# Tuning a minibinder against an McjB C-terminal domain protein

The target is a Morganellaceae protein annotated as containing a microcin J25-processing protein McjB C-terminal domain. Its binding site is largely helical, with nonpolar side chains bordered by charged residues and loops. The binder has 87 residues and approaches with a sheet of strands and their connecting loops.

Target sequence: MPPAAPKLIDIAHKARLILDGLLTHCEVASTKGTCLYASLMLAAMLTRGGFPTRIRGGDGDTDGGLFTQSSRHGHYWCEASSDDGNFIVDLTADQFGFEKVVMKRTNAIDWPHYIPGCQETVDLHVSLNLDK

Starting binder: SLEGWEYEGAVDYTIDLSDPSDFKLTTRRVAREDDPEYDLDDENITSFTMFLISESSEGPRPLLAQVILNFNDETGELIANVRKYSR

Predicted starting complex, target first:
């Protein structure tokens, strides 16, 4: 299994540094409530960087989400395509006790588990939050 | 402007995505609330806004942050604007 491309890793970490700066300026220590914002920013950066990216998500109930050993959560994250495979990239799982940047293959079995909800539902919710 | 809140200032984080091999980040403090950087009718601008309240939950909540992410689909420019308010 080849590792994630260095550029993919670099973009993810740059995006998290920007998020950290925003949160520091907002005087907020937790990434709680920021997962869609972070995912949108990351998706734009990854896509422009050459990694087609889709926002995934779930409600943490009957339609996907982020799952830990003891809990389930509504959540948004990115799924990036690369020559080396498809990667989950999440900048806000530290609110649940994980790393600041979670990056792993879509078929990874380690916690947390990312279960994609219905993509049409995710896309609708994202579009309803956007202003054009 | 937000009803019931006093503007405290803003910061723009401009992420220049024009060179896919070299994303450039600049920051600029913005003192004026009425600086209309974006025309919402501009077909090339898409925005996402979130609101964050400071983690101090004791007593009144003194700080509200409006965090706006603006996408220019034509230029590839991405601006993260943080506007802070107090009451």
């Amino acid at each position: 299994m080849p590792p994630a491309a260095p550029k993919l890793i670099d973009i993810a970490h740059k995006a998290r540094l920007i998020l950290d700066g925003l949160l520091t300026h907002c005087e907020v220590a937790s990434t709680k409530g920021t997962c869609l914002y972070a995912s949108l920013m990351l998706a734009a950066m990854l896509t422009r960087g050459g990694f087609p990216t889709r926002i995934r998500g779930g409600d943490g109930d009957t339609d996907g989400g982020l799952f830990t050993q003891s809990s389930r959560h509504g959540h948004y994250w990115c799924e990036a395509s690369s020559d080396d495979g498809n990667f989950i990239v999440d900048l806000t799982a530290d609110q649940f006790g994980f790393e600041k940047v979670v990056m792993k293959r879509t078929n990874a079995i380690d916690w947390p588990h990312y279960i994609p909800g219905c993509q049409e539902t995710v896309d609708l919710h994202v579009s309803l939050n956007l202003d054009k | 402007s937000l009803e019931g809140w006093e503007y405290e200032g803003a910061v723009d984080y401009t992420i220049d995505l024009s060179d896919p091999s070299d994303f450039k980040l600049t920051t600029r403090r913005v003192a004026r609330e009425d600086d209309p950087e974006y025309d919402l009718d501009d077909e090339n601008i898409t925005s996402f806004t979130m609101f964050l309240i400071s983690e101090s939950s004791e007593g009144p909540r003194p700080l509200l942050a409006q965090v706006i992410l603006n996408f220019n689909d034509e230029t590839g420019e991405l601006i993260a604007n943080v506007r802070k308010y107090s009451r």

All structures and binding effects here are computed, and only experiments could confirm them. Each step makes substitutions in the best binder so far, called the incumbent, and is judged against it.

## Strand 4 and the loop after strand 1

Problem: In step 1, what does Ala65Leu do on strand 4?

Solution: It is predicted to weaken binding and is dropped. Leucine touches target Cys26 just as alanine does, while binder Ile15 loses target Met41 and Met45. The added bulk may disturb the fit elsewhere.

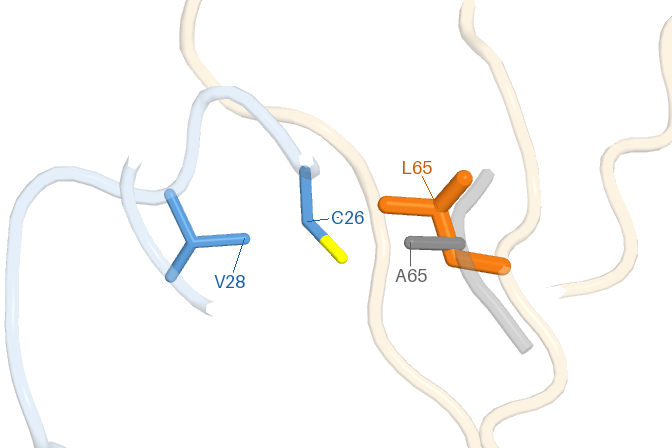
Ala65Leu near target Cys26 and Val28, with the old side chain gray, the new one orange and target residues blue. The close-ups each come from a single predicted structure, whose polar contacts are dashed; the text counts only contacts that most of the models share.

Problem: How does the loop substitution Ser18Trp fare in step 2?

Solution: It ranks far lower. Serine's backbone hydrogen bond to target Arg48 gives way to tryptophan packing against that residue. The binder moves, and its Leu17 also loses a bond to the arginine, suggesting that the large ring fits poorly here.

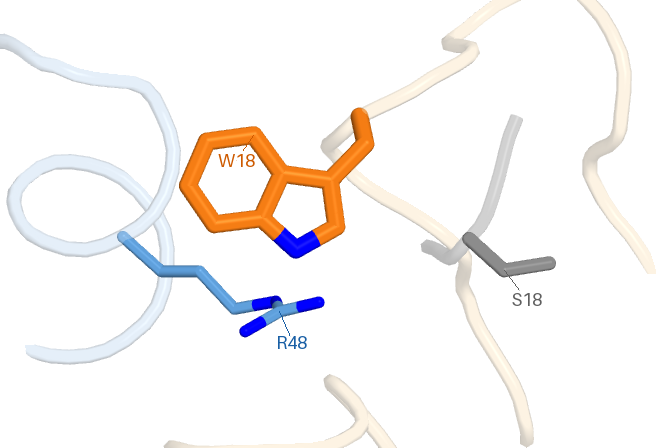
Ser18Trp beside target Arg48, with the old binder laid onto the new pose.

Problem: What follows from Leu17Gln, next door, in step 3?

Solution: The modelled interaction gets much weaker. Leucine rests against target Met45 and Arg48 and bonds to the arginine through its backbone. Glutamine keeps only the methionine contact as the binder shifts. A polar amide is probably a poor replacement on this greasy patch.

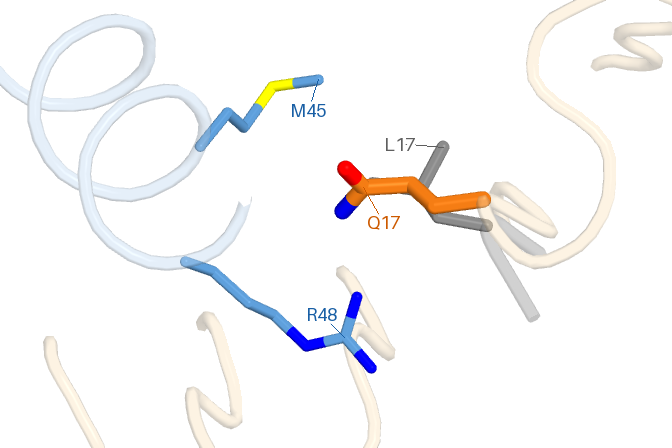
Leu17Gln with target Met45 and Arg48, the old binder overlaid on the new pose.

Problem: Step 4 pairs Pro20Asp in the loop with Ser47Thr on strand 3. What happens?

Solution: The pair scores below the incumbent. Threonine keeps serine's backbone bond to target Asp131 and adds packing there, but aspartate loses proline's backbone bond to target Lys7, and the binder shifts. This step cannot separate their effects.

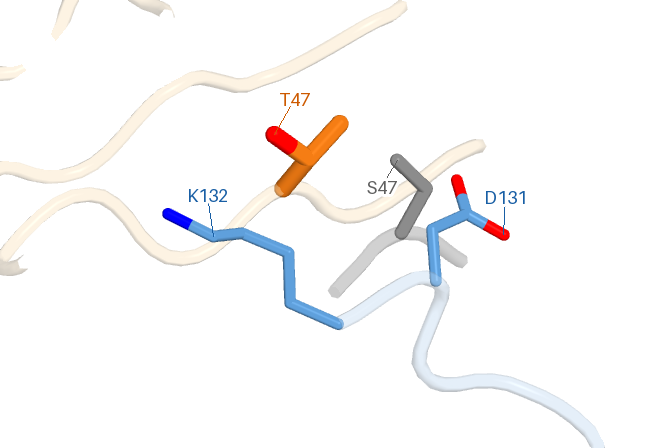
Ser47Thr beside target Asp131 and Lys132.

Problem: What about Pro20Val with Leu78Val, on strand 5, in step 5?

Solution: Together they are predicted to be very harmful. The binder docks differently, with Val20 against target Lys14, Leu17 and Ile18. Position 78 leaves target Met41 and only grazes the target's Ile18. Either substitution could be responsible, and the starting design remains the incumbent.

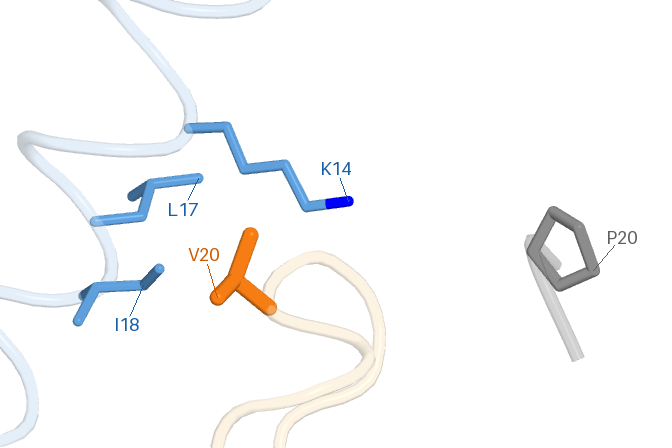
Pro20Val near target Lys14, Leu17 and Ile18, the old binder overlaid on the new pose.

## The sheet face and its flanks

Problem: Step 6 combines Gly9Ser on strand 1 with Ala80Gln on strand 5. How do they rank?

Solution: They rank far higher and become the incumbent. Alanine touches target Leu22, whereas the longer glutamine reaches target Tyr37, packing against it and forming a hydrogen bond. Position 9 has no lasting target contact either way, though serine may steady the strand. The new bond is a plausible explanation, but neither substitution is tested alone.

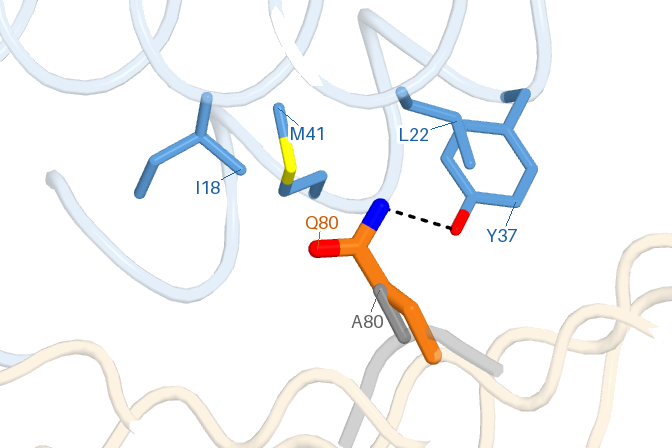
Ala80Gln among target Ile18, Leu22, Tyr37 and Met41.

Problem: How does the loop take Leu17Tyr in step 7?

Solution: The substitution is predicted to weaken binding. Tyrosine retains leucine's packing with target Met45 and Arg48 but, like glutamine, loses the backbone bond to the arginine. Leucine's shape may position this loop better than either.

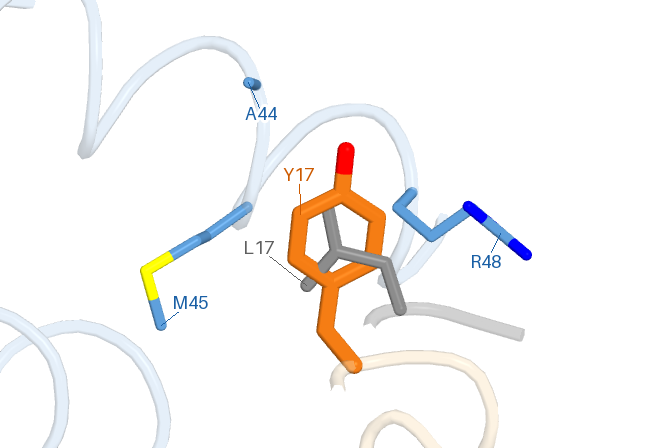
Leu17Tyr near target Ala44, Met45 and Arg48.

Problem: What does Ala65Val do in step 8?

Solution: It is predicted to be harmless but brings no gain, so alanine stays. Both residues touch target Cys26. There may be room for valine but not leucine, although leucine was tried on an earlier incumbent.

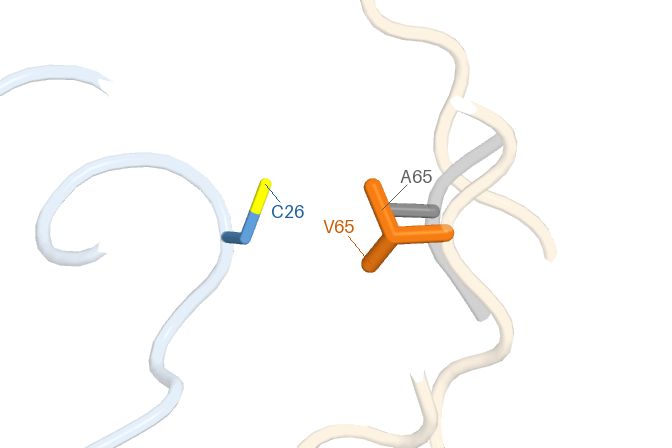
Ala65Val beside target Cys26.

Problem: Step 9 puts a charge on strand 4 with Phe71Asp. What is the result?

Solution: It ranks level with the incumbent and is not kept. Phenylalanine's packing against target Leu40 is exchanged for a salt bridge to target Arg48, which might offset the loss.

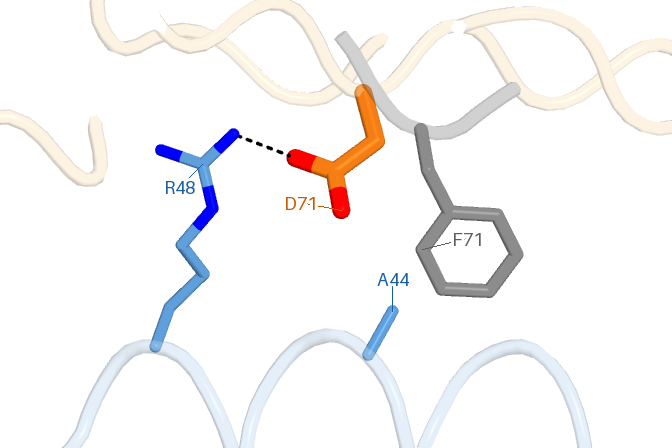
Phe71Asp near target Ala44 and Arg48, the old binder overlaid on the new pose.

Problem: And Phe71Met, in step 10?

Solution: The modelled interaction is again about the same. Methionine only brushes target Leu40 and Leu130 and cannot form a salt bridge. The simpler reading of both steps is that the ring contributes little in this incumbent.

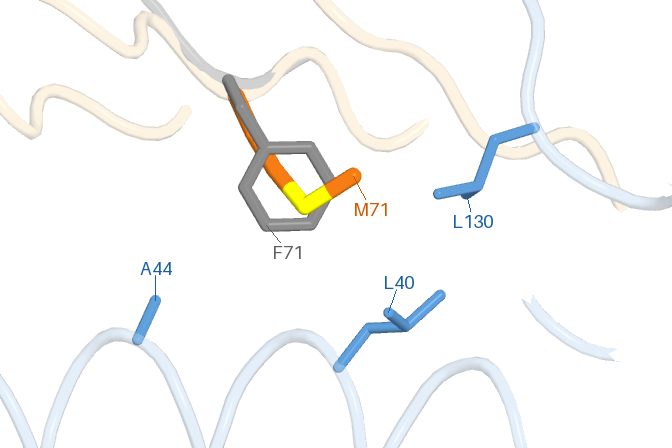
Phe71Met near target Leu40, Ala44 and Leu130.

Problem: Does shortening a strand 4 side chain with Leu63Val matter in step 11?

Solution: It scores alongside the incumbent, which stays. Valine lies against target Glu27 as leucine does, so the extra carbon seems dispensable.

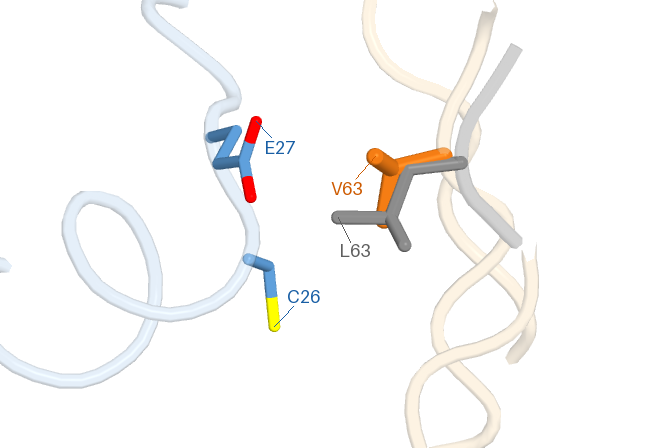
Leu63Val beside target Cys26 and Glu27.

Problem: Step 12 joins Phe23Tyr in the loop to Lys84Ile on strand 5. What changes?

Solution: Predicted binding hardly changes, and neither is kept. Tyrosine gains hydrogen bonds to the backbone of target Met45 and Gly49 but loses phenylalanine's contacts with target Lys14 and Arg48. Isoleucine still touches target His25, without lysine's bond to that backbone or its salt bridge to target Glu27. Gains and losses may cancel.

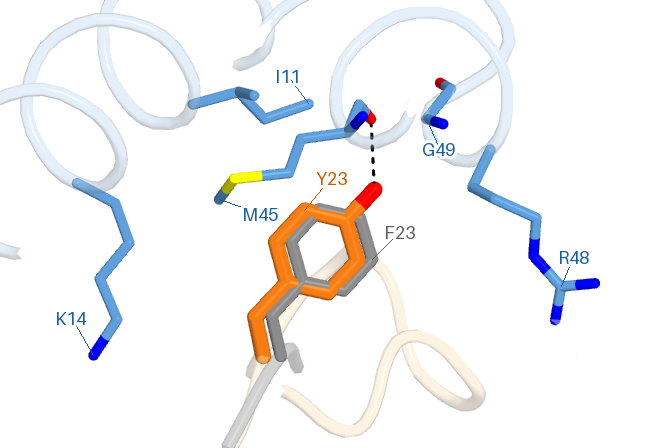
Phe23Tyr among target Ile11, Lys14, Met45, Arg48 and Gly49.

## The loop and the helix-facing strands

Problem: How do Pro20Asp and Ser47Thr fare on the present incumbent in step 13?

Solution: They rank far lower. In the incumbent, Pro20 bonds to target Lys7 and leans on target Arg48, while Ser47 pairs with the backbone of target Asp131. The variant cannot be placed reliably, so its contacts are unknown.

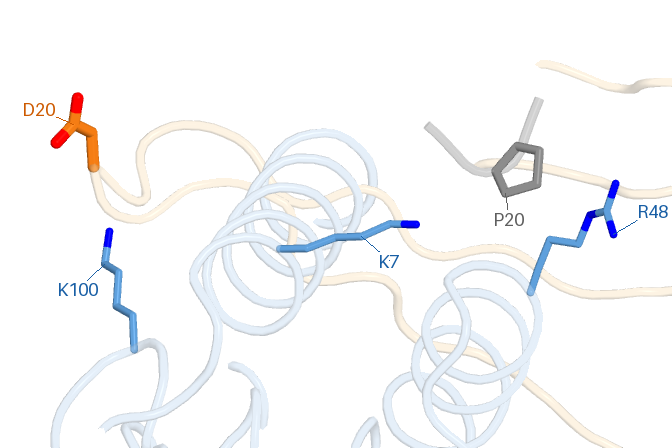
Pro20Asp near target Lys7, Arg48 and Lys100, with the variant laid onto the earlier pose.

Problem: What does Ile15His do on strand 1 in step 14?

Solution: It is predicted to weaken binding sharply, leaving no dependable docking arrangement. Isoleucine sits against target Ile18 and Met41. A polar ring probably suits those nonpolar neighbors poorly, and it lacks isoleucine's preference for strands.

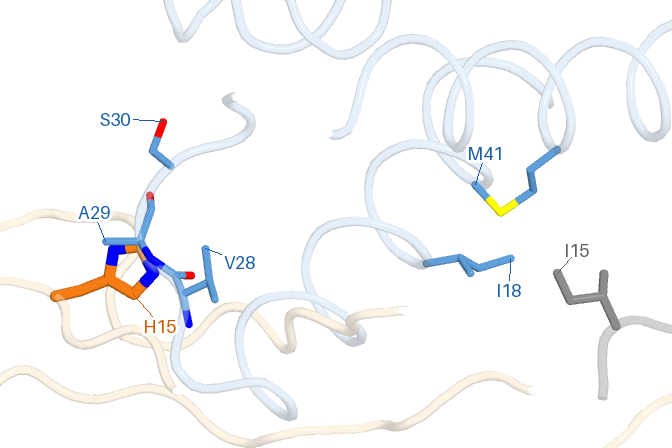
Ile15His with target residues including Ile18 and Met41, the variant overlaid on the earlier pose.

Problem: Step 15 introduces Thr46Leu on strand 3 and Val82Leu on strand 5. How do they score?

Solution: They score far below the incumbent. Position 46 keeps touching target Leu130, but position 82 loses target His25. The binder moves, and its Leu17 and Ser18 lose their bonds to target Arg48. Both original side chains branch next to the backbone, which favors strands, so either replacement could be costly.

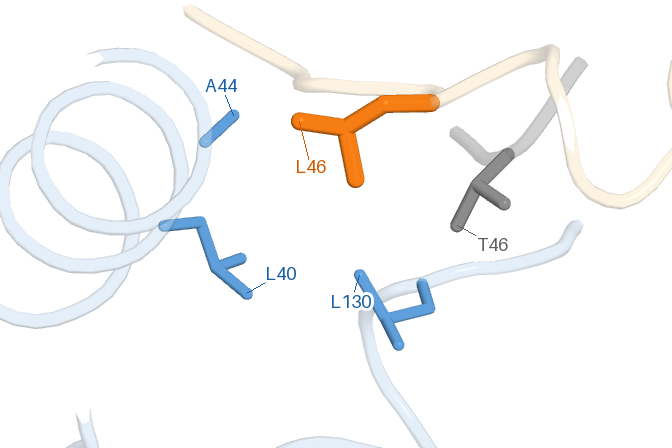
Thr46Leu near target Leu40, Ala44 and Leu130, the old binder overlaid on the new pose.

Problem: What does Pro20Asp do alone in step 16?

Solution: The modelled interaction gets much weaker, with no reliable placement. This substitution therefore suffices for a large loss without Ser47Thr. Although nearby target Lys7 and Arg48 might seem to invite an acid, proline's restraint on the loop may matter more.

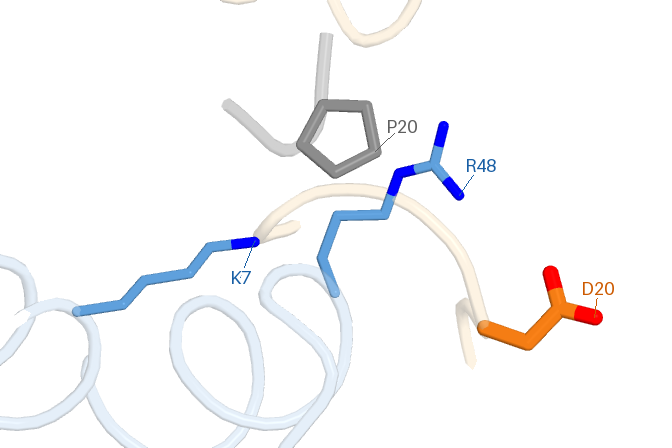
Pro20Asp near target Lys7 and Arg48, the variant overlaid on the earlier pose.

Problem: What comes of Pro20Ser with Leu69Val, on strand 4, in step 17?

Solution: The pair is predicted to be very harmful, and its position on the target is uncertain. It removes the proline and shortens a leucine that contacts target Tyr37, Leu40 and Met41. The result fits the other proline replacements, but valine's share is unknown.

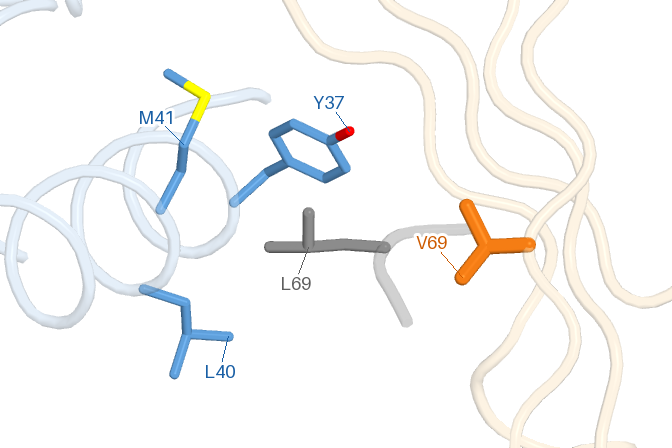
Leu69Val near target Tyr37, Leu40 and Met41, the variant overlaid on the earlier pose.

## Strands 3 and 2

Problem: Step 18 places Phe51Pro in strand 3. What is the effect?

Solution: It is predicted to strengthen binding and joins the incumbent. Neither side chain makes lasting contact with the target, yet the binder resettles. Its Ser9 bonds to target His25, its Tyr13 moves a hydrogen bond from that histidine to the backbone of target Gly21, and its Leu17 loses the bond to target Arg48. Proline often disrupts strands; here it may reshape the sheet usefully, though the contacts do not establish how.

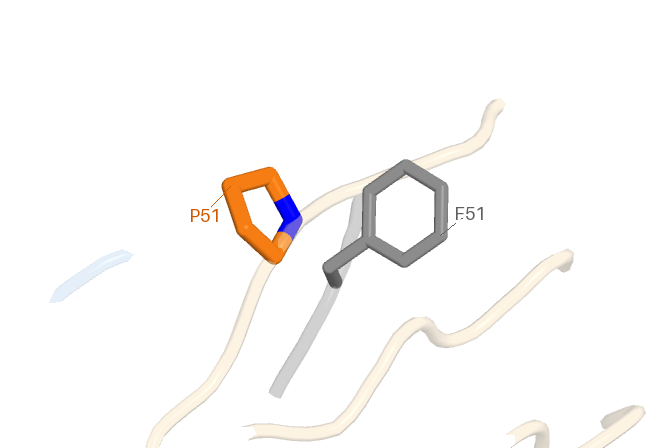
Phe51Pro, with no target residue close enough to be drawn.

Problem: How does Thr26Ile, on strand 2, fare in step 19?

Solution: It ranks lower and is dropped. Neither residue steadily touches the target, but binder Ile15 loses target Lys14 and Leu17, and binder Phe23 loses target Asp10. The effect appears indirect, and its cause is unclear.

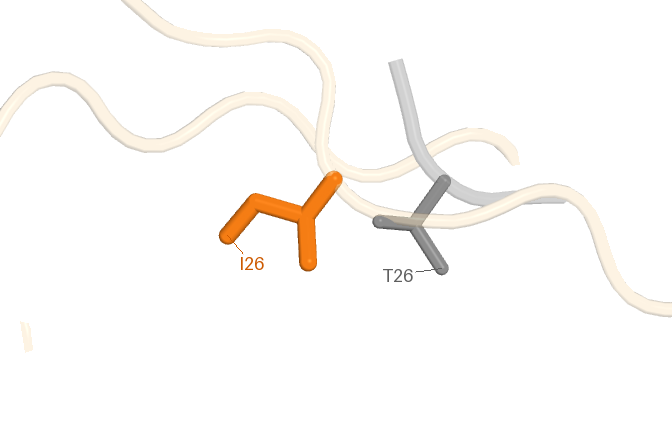
Thr26Ile, the old binder overlaid on the new pose, with no target residue near enough to show.

## What the target favors

The best design carries Gly9Ser, Phe51Pro and Ala80Gln. It ranks far above the start, and its interface is predicted with confidence.

Final binder: SLEGWEYESAVDYTIDLSDPSDFKLTTRRVAREDDPEYDLDDENITSFTMPLISESSEGPRPLLAQVILNFNDETGELIQNVRKYSR

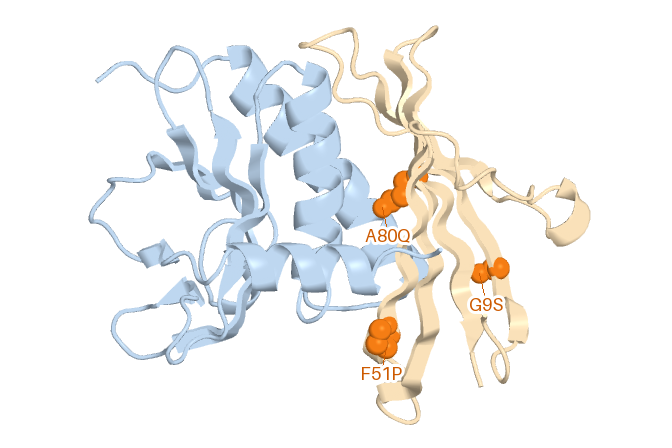
The final complex, with the target pale blue, the binder pale orange and side chains that differ from the start as orange spheres.

The predictions favor nonpolar side chains across the target's helices. Binder Ile15, Phe23 and Leu25 cover the patch around target Leu17, while binder Phe48, Met50, Val67 and Leu69 surround target Tyr37. Of these, only position 15 is tested alone, and it favors isoleucine over histidine.

Polar contacts complete the modelled interface. Binder Gln80 bonds to target Tyr37 and the backbone of target Ile18, binder Ser9 bonds to target His25, and the backbone of binder Ser47 pairs with target Asp131. Proline is favored over phenylalanine at position 51, apparently for its effect on shape.

On the incumbents tested, binder positions 63 and 71 tolerate change, and position 65 accepts a small side chain. The predictions argue against leucine at 65, tryptophan at 18 and isoleucine at 26. They also favor keeping the binder's Leu17 and Pro20, although both are tested only before the binder resettles, and neither is among its final contacts.